Designing a minibinder against a halobacterial cyclodeaminase/cyclohydrolase

How can a small protein cover exposed hydrophobic side chains while also satisfying the polar groups among them? That is the problem posed by this site on a cyclodeaminase/cyclohydrolase family protein from Halobacteria, where valines, an isoleucine and a phenylalanine lie alongside hydroxyls, amides and acidic side chains.

Target sequence: MTLADRTIGEFLENVASNEVTPSGGAVAGISGAMGAALCEMVCIHTLGTEEHADVADEMTDCRDTLAASRRRLLELADDDVRAVDRVQTAFESGDSDRIQKAAKRSTMVPIETAEICLDVVDAAVTVTAKGTQVAVPDAVVGALLAHAALEGSVSTVHANLATIEDPEFVTEMERRAAEMEVAAEEALSQVRANRNW

Starting minibinder, 79 residues: KKYKRPSYLLIFFIRHLKKLAKKGNKKAEKLAQLLEDFFATGDEDFLREAIEILDENSDFFGLTPDIIEVVRRSLEKHL

Modelled complex:
């Protein structure tokens, strides 16, 4: 059924196999979701203490964003498996138009994965700056995971663009990927500056 | 390092070539090896030789002309 219904051990065995899927795109979705969960945990711990009442509104907003990001990234991991399976079916069909359609779908999934991972890193800036200090290192780990997932997703985008004939689609995907990489690096730099050690 | 890793299309193409190689298709065997060597090293000489084999033997791989053309164009973007 879904990847989230499997044990972690089962998922990893499926990745470490001769099968094409789950592949790096699905792993990026799962890794990004783990990063979101760590940042979300810090928000929850911060909200659980009266000491941080002055940041409660910000932590609530971050918590809600991170929870939504976590859930969406799990959906995107399943979407990636389906998109890759459609490329295989299109290849087997012998139909170049079906290949173009499947390649665009297999590019849009990692684009959205990267976009949600950027939302996680952005939220992590606030969480590391204002979260309960004992937990901030776990939010840094979460940001590192989400950033790695973003970088891996962008790599998948670039790989699949070589198949796509539509020049306007290619140009737009390259623009979005480049913007997200710059924004994510800037946000991660701020997360690192907010480390409490 | 734009276009340094194979698209899913090329991954499925290479897997198809390896199935043909196991059945004795020597052109498919050589083509698969050249493509893997290109993606492992970045050495364009492997890719150029692969394209030559594909161009000279397009009928030998059990694929439609449409698929061969998409693969051919995709490979050229790696040059």
């Amino acid at each position: 059924m879904t990847l989230a219904d499997r044990t972690i051990g089962e998922f990893l065995e499926n990745v470490a196999s001769n099968e094409v899927t789950p592949s790096g795109g699905a792993v990026a979705g799962i890794s990004g979701a783990m990063g979101a969960a760590l940042c979300e945990m810090v928000c929850i711990h911060t909200l659980g203490t009266e000491e941080h009442a002055d940041v409660a509104d910000e932590m609530t907003d971050c918590r809600d964003t991170l929870a939504a990001s976590r859930r969406r990234l799990l959906e995107l991991a399943d979407d990636d498996v389906r998109a890759v399976d459609r490329v295989q079916t299109a290849f087997e069909s012998g139909d170049s138009d079906r290949i173009q359609k499947a390649a665009k779908r297999s590019t849009m999934v990692p684009i959205e994965t990267a976009e949600i991972c950027l939302d996680v890193v952005d939220a992590a800036v606030t969480v590391t700056a204002k979260g309960t200090q004992v937990a901030v290192p776990d939010a840094v780990v979460g940001a590192l995971l989400a950033h790695a997932a973003l970088e891996g997703s962008v790599s998948t985008v670039h790989a699949n663009l070589a198949t796509i004939e539509d020049p306007e689609f290619v140009t737009e995907m390259e623009r979005r990927a480049a913007e997200m990489e710059v924004a994510a690096e800037e946000a991660l730099s701020q997360v690192r500056a907010n480390r409490n050690w | 390092k734009k276009y340094k890793r194979p698209s899913y299309l090329l991954i499925f193409f290479i897997r198809h070539l390896k199935k043909l190689a196991k059945k004795g298709n020597k052109k498919a065997e050589k083509l698969a090896q050249l493509l893997e060597d290109f993606f492992a090293t970045g050495d364009e000489d492997f890719l150029r030789e692969a394209i030559e084999i594909l161009d000279e033997n397009s009928d030998f791989f059990g694929l439609t002309p449409d698929i061969i053309e998409v693969v051919r164009r995709s490979l050229e973007k790696h040059l």

The binder meets the site with its opening loop, helix 1, helix 4 and the loop leading into helix 4. All structures and shifts in binding described here are computed predictions, with no measurement to confirm them. Each round changes binder residues in the incumbent, the best design so far.

Round 1. What do Arg15Ala in helix 1, Thr64Ile in the loop before helix 4 and Asp66Ala in helix 4 do together?

Result: They are predicted to be strongly deleterious and are dropped. Arg15 and Thr64 hydrogen-bond to the target backbone at Asn18 and Gly94, respectively, which their nonpolar replacements cannot do, although Ile64 still touches Gly94. The alanines also give up contact with target Val20 and Ser96. The lost hydrogen bonds are a plausible cause, but no change is tested alone.

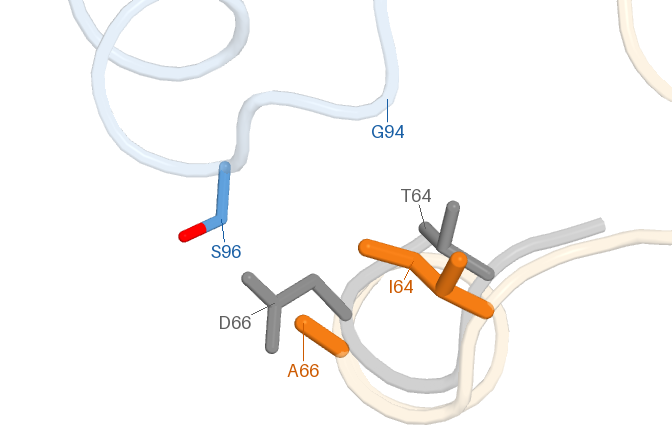
Thr64Ile and Asp66Ala near target Gly94 and Ser96, with old side chains gray, new ones orange and target residues blue. In every panel, a dashed line is a polar contact in that particular model; some don't hold up in repeat predictions, and the text doesn't count them.

Round 2. What about Tyr3Gln in the opening loop, with Leu63Ile before helix 4?

Result: The pair is predicted to be neutral, and the incumbent stays. Tyr3 lies against target His158, Leu161 and Ala162 and hydrogen-bonds to Glu174, whereas Gln3 finds no lasting partner. Ile63 touches target Phe91 as the leucine does. The tyrosine's contacts seem dispensable, though new ones elsewhere may compensate.

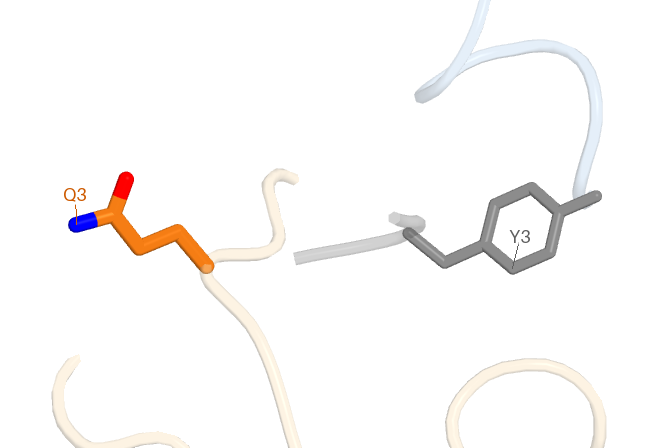
Tyr3Gln, with the old binder overlaid on the new pose.

Round 3. How does the binder fare with Pro6Tyr in the opening loop, Phe13Gln in helix 1 and Asp66Arg?

Result: This set is predicted to be strongly deleterious and is discarded. In the incumbent, Pro6 grazes target Ala159, Phe13 meets target Phe91, and Asp66 rests on target Ser96. The variant cannot be placed reliably on the target, so there are no new contacts to explain the loss.

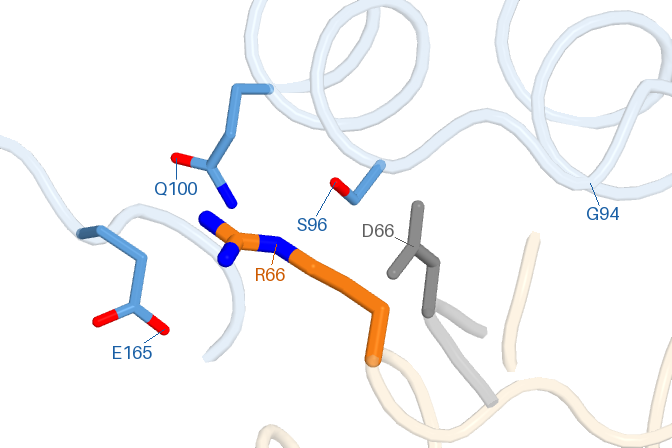
Asp66Arg overlaid on the earlier pose, near target Gly94, Ser96, Gln100 and Glu165.

Round 4. What happens with Phe12Arg alone, in helix 1?

Result: Arginine is predicted to be strongly deleterious, so Phe12 remains. The phenyl ring covers target Val20, Val84, Val87, Gln88 and Phe91. Arg12 adds a hydrogen bond to Gln88 but leaves Val84 and Val87. That bond probably cannot repay the lost packing and the cost of bringing a charge onto a hydrophobic patch.

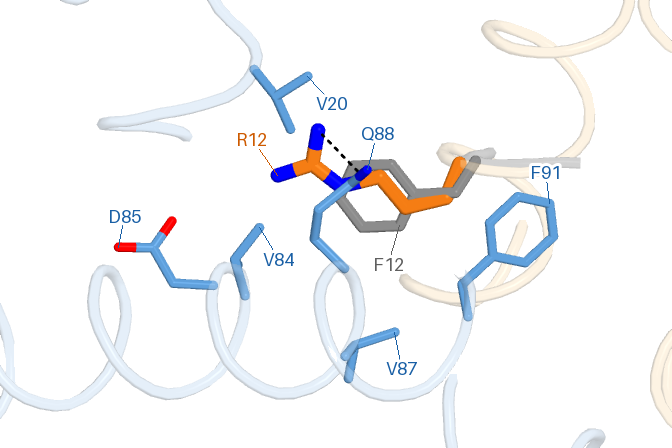
Phe12Arg among target Val20, Val84, Val87, Gln88 and Phe91.

Round 5. How does helix 4 respond to Ile67Leu and Val70Lys?

Result: Together they are predicted to be strongly deleterious, and neither is kept. Ile67 sits against target Phe91, Gly94 and Ile99, and Val70 against target Ser96. The variant has no dependable binding arrangement. Leucine's different branching or lysine's length and charge could be responsible.

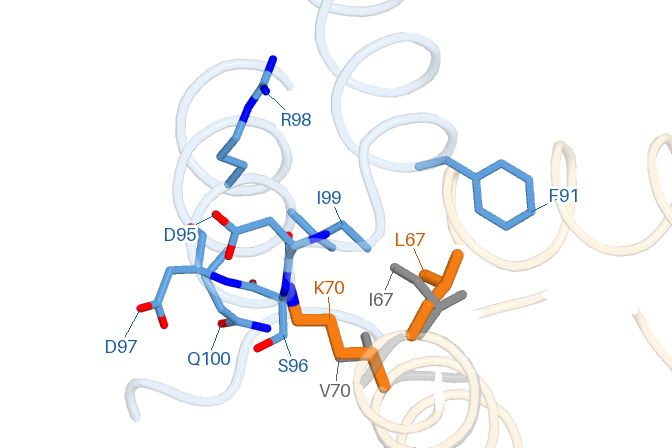
Ile67Leu and Val70Lys overlaid on the earlier pose, near target Phe91, Ser96 and Ile99.

Round 6. What does Ile67Val do by itself?

Result: It is predicted to be beneficial, and this variant becomes the incumbent. Valine, one carbon smaller, keeps contact with target Phe91 and Gly94 but no longer reaches Ile99. Binder Asp66 also ends up near the like-charged target Asp95. These contacts do not explain the gain, though a smaller side chain may let the helix settle more comfortably.

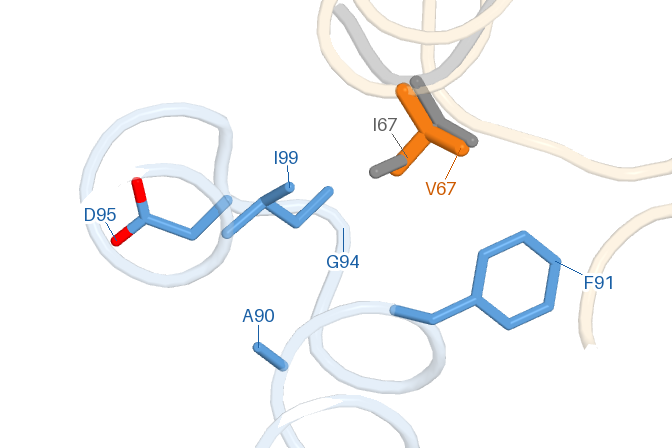
Ile67Val beside target Phe91, Gly94, Asp95 and Ile99.

Round 7. What follows from Tyr8Gly in helix 1, with Asp66Tyr and Lys77Gln in helix 4?

Result: The combination is predicted to be strongly deleterious and is set aside. Tyr8 lies against target Val20, Val84, Val87 and Asn160 and hydrogen-bonds to Ser23, while Lys77 bonds to the backbone of target Ile164. No reliable complex emerges for the variant. Glycine removes a large side chain and tends to destabilize helices, making it a likely but unproven cause.

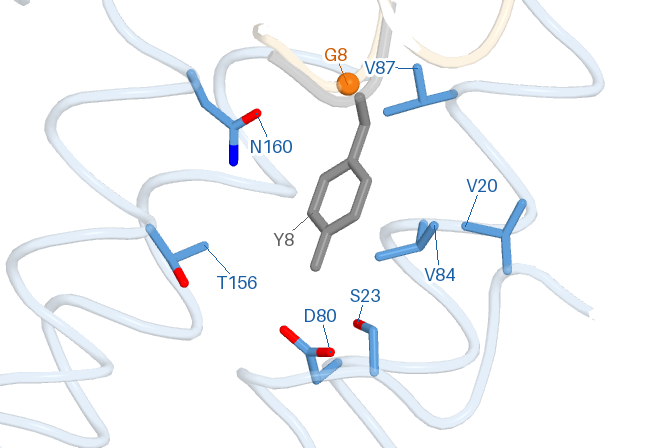
Tyr8Gly overlaid on the earlier pose, near target Val20, Ser23, Val84, Val87 and Asn160.

Round 8. What is the effect of Ser74Phe in helix 4?

Result: The change is predicted to be strongly deleterious, and the serine stays. Ser74 hydrogen-bonds to the backbone of target Ala162, whereas Phe74 only rests against that residue. The ring cannot replace the bond and may be too bulky so near the target backbone.

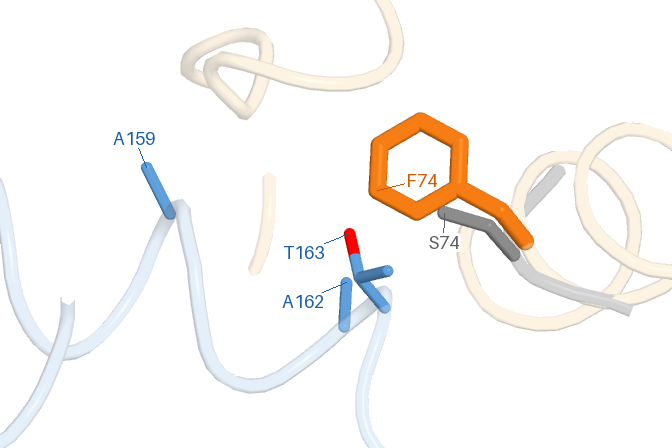
Ser74Phe facing target Ala159, Ala162 and Thr163.

Round 9. What if Tyr8Leu is paired with Arg73Tyr in helix 4?

Result: The predicted effect is neutral, leaving the incumbent in place. Leu8 retains target Val84, Val87 and the backbone hydrogen bond with Asn160, but loses Val20 and Ser23. Tyr73 trades a salt bridge with target Glu165 for packing against Glu165 and Thr163. Unless the changes offset each other, leucine can apparently do much of Tyr8's job.

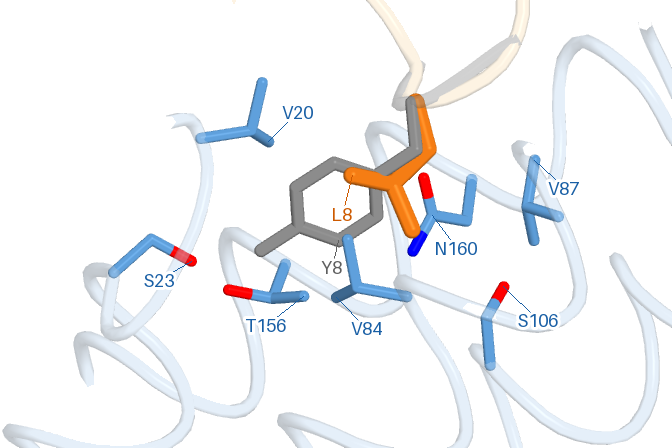
Tyr8Leu among target Val20, Ser23, Val84, Val87 and Asn160.

Round 10. How do Ser7Ala, just before helix 1, and Phe12Tyr fare?

Result: They are predicted to be deleterious and are not carried forward. Ala7 lacks the hydroxyl that bonds to target Thr163. Tyr12 touches the same target residues as Phe12 but brings a hydroxyl to a largely nonpolar patch. Either difference could account for the decline.

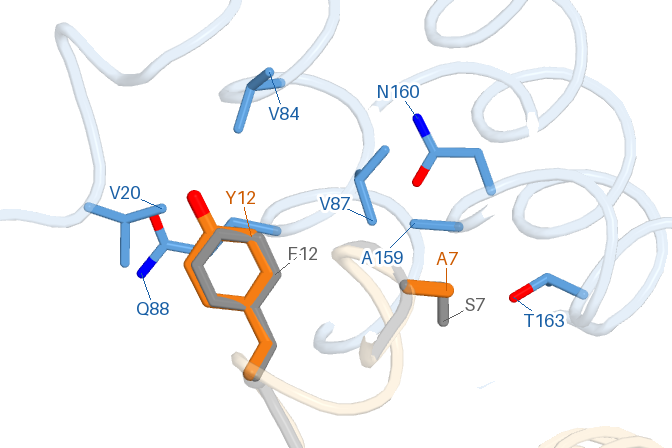
Phe12Tyr and Ser7Ala with target Val20, Val84, Val87, Asn160 and Thr163.

Round 11. What comes of Leu9Tyr and Phe12Leu in helix 1, plus Val67Tyr?

Result: The trio is predicted to be strongly deleterious and is rejected. All three original side chains touch target Phe91, and the variant finds no convincing placement. Two added tyrosines may crowd this cluster while Leu12 covers less of it, but their effects cannot be separated.

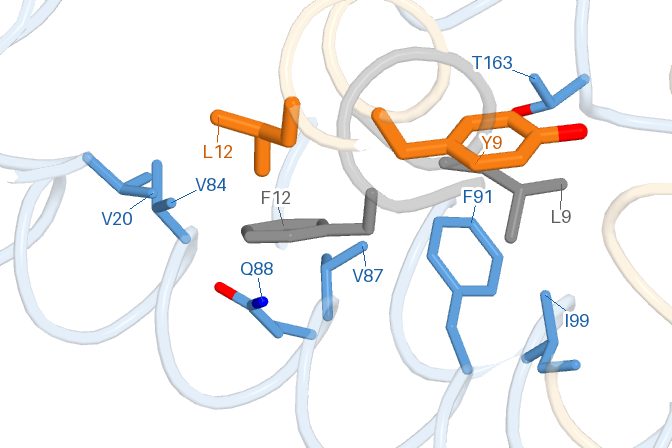
Phe12Leu and Leu9Tyr with target Val84, Val87, Phe91, Ile99 and Thr163.

Round 12. What about Ile11Leu in helix 1, together with Phe12Tyr and Asp66Asn?

Result: This set is predicted to be deleterious, so the incumbent holds. Leu11 loses a faint contact with target Val20, Tyr12 keeps the phenylalanine's partners, and Asn66 removes the like-charge pairing with target Asp95. Phe12Tyr is shared with round 10, which casts suspicion on its hydroxyl without isolating it.

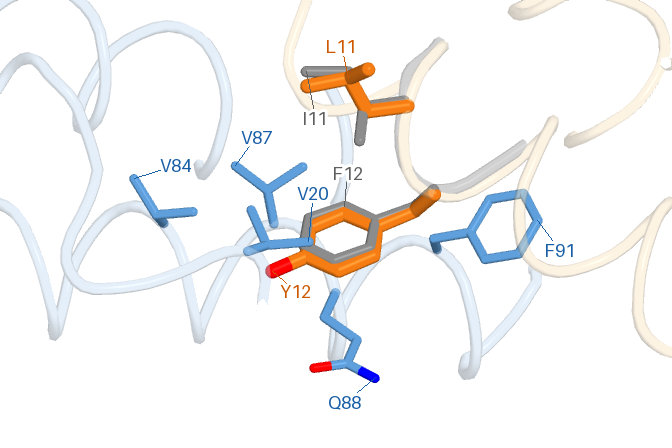
Phe12Tyr and Ile11Leu near target Val20, Val84, Val87, Gln88 and Phe91.

Round 13. What do Leu9Phe, Arg73Lys and Ser74Thr do together?

Result: They are predicted to be beneficial, and all three enter the incumbent. Phe9 offers a larger surface to the leucine's partners, target Phe91, Ile99 and Thr163. Lys73 preserves the salt bridge with target Glu165. Thr74 exchanges the serine's bond to target Ala162 for one to Thr163 and nestles against both. Binder Val70 and His78 also gain contact with target Ile99 and Ala162, respectively. Fuller packing may explain the gain, but the credit belongs to the set.

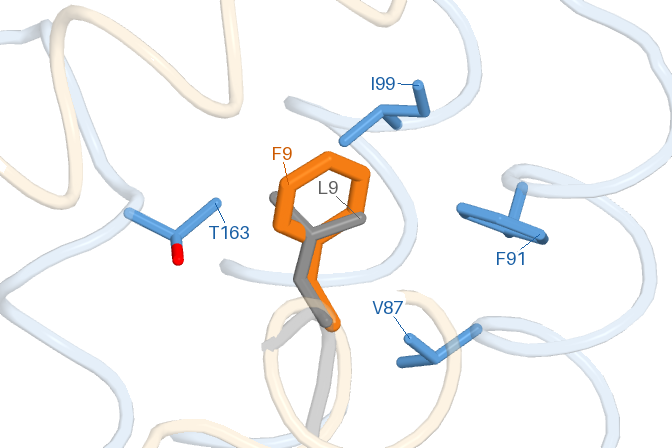
Leu9Phe beside target Val87, Phe91, Ile99 and Thr163.

Round 14. How does Pro6Asp combine with Phe12Tyr?

Result: The pair is predicted to be strongly deleterious and is dropped. Pro6 only brushes target Ala159, while Phe12 covers the valine patch, and the variant cannot be positioned with confidence. Both variants lacking Pro6 behave this way, so its rigid ring may shape the approach to helix 1, though each carries other changes.

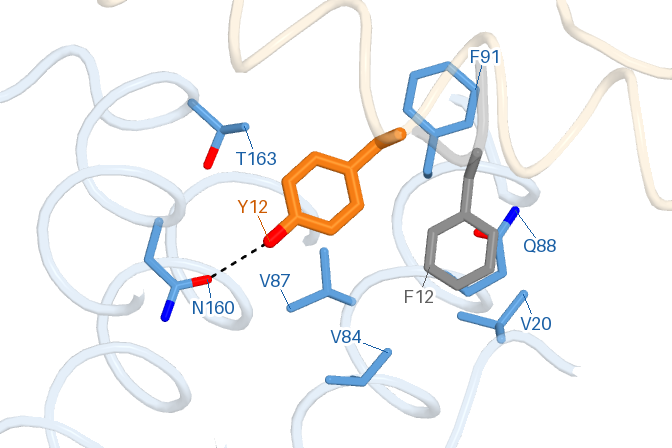
Phe12Tyr with target Val20, Val84, Val87, Gln88 and Phe91.

Round 15. What happens with Arg5Met in the opening loop and Phe13Leu?

Result: These changes are predicted to be neutral and are not adopted. Met5 replaces a hydrogen bond to target Ser155 with packing against Ser155 and Ala159. Leu13 still meets target Phe91, suggesting that position 13 does not require a ring.

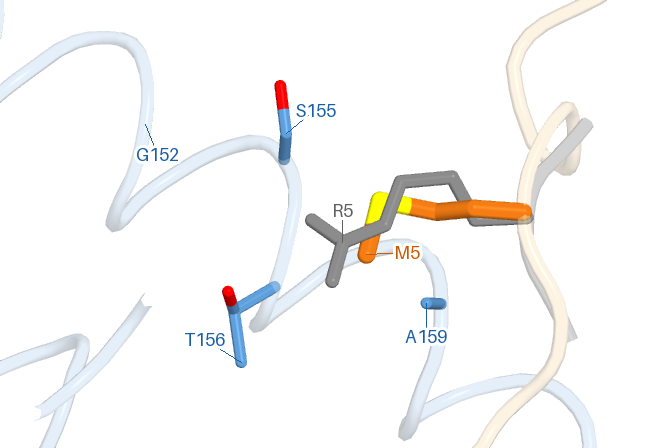
Arg5Met near target Gly152, Ser155, Thr156 and Ala159.

Round 16. What happens with Arg5Met and Lys1Ser, at the start of the chain?

Result: This pair is predicted to be beneficial, and both changes are kept. Neither lysine nor serine at position 1 holds a lasting contact with the target. Met5 gives up the bond to target Ser155 and only grazes Ser155 and Ala159. Binder Tyr8 gains packing against target Ser23, but the contacts offer no clear explanation.

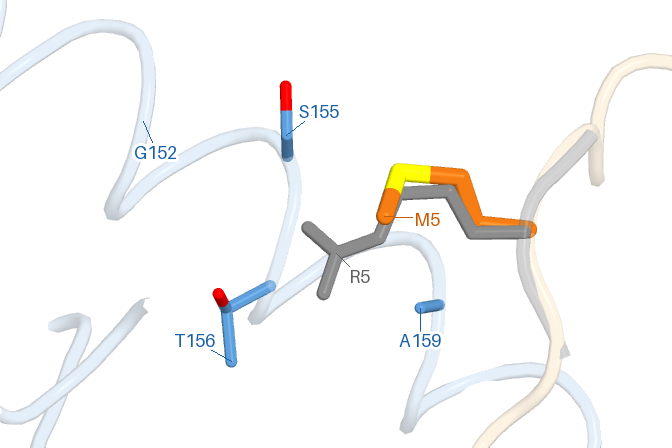
Arg5Met alongside target Gly152, Ser155, Thr156 and Ala159.

Round 17. What does Thr74Tyr do alone?

Result: Tyrosine is predicted to be strongly deleterious, so Thr74 stays. The threonine fits against target Ala162 and bonds to Thr163, whereas the variant yields no trustworthy complex. Together with Ser74Phe, this suggests that an aromatic ring is too large here, even with a hydroxyl.

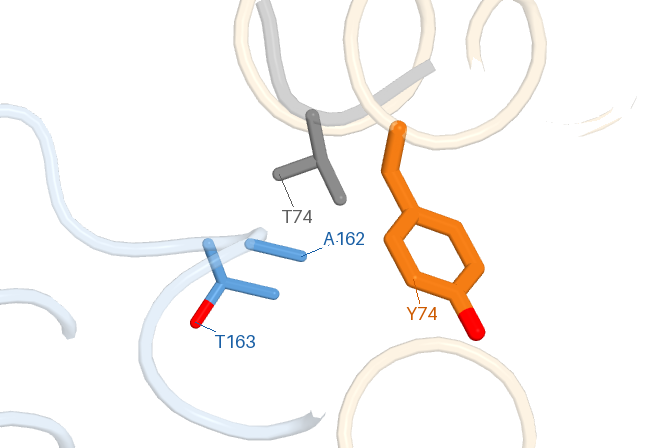
Thr74Tyr facing target Ala162 and Thr163.

The best design overall comes from round 16. It carries Lys1Ser, Arg5Met, Leu9Phe, Ile67Val, Arg73Lys and Ser74Thr, and is predicted to bind far better than the starting design, with a confidently modelled interface.

Final sequence: SKYKMPSYFLIFFIRHLKKLAKKGNKKAEKLAQLLEDFFATGDEDFLREAIEILDENSDFFGLTPDVIEVVRKTLEKHL

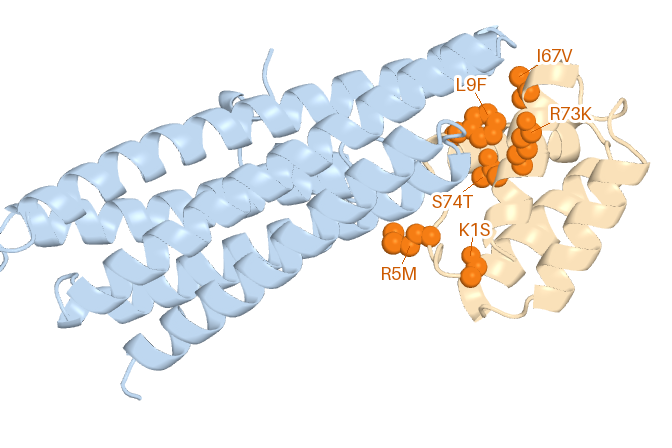
The whole final complex, with the target pale blue, the binder pale orange and side chains that differ from the start as orange spheres.

What does this target want from a binder? The predictions favor a hydrophobic face on helix 1, with binder positions 8, 9 and 12 covering target Val20, Val84, Val87, Phe91 and Ile99. Phenylalanine is preferred at 12 and belongs to a favorable set at 9, while leucine appears tolerable at 8 and 13. On helix 4 they favor compact side chains: valine at 67 beside target Phe91, and a small hydroxyl-bearing residue at 74 beside target Ala162 and Thr163.

Around this core, the best design keeps hydrogen bonds from binder Ser7, Arg15, Thr64 and Lys77, and salt bridges from Lys2 and Lys73 to target Glu174 and Glu165, though none is tested alone. The clearest things to avoid are arginine at 12 and aromatic rings at 74. On weaker evidence from combined changes, the predictions also disfavor tyrosine at 12, glycine at 8, leucine or tyrosine at 67, and replacing Pro6.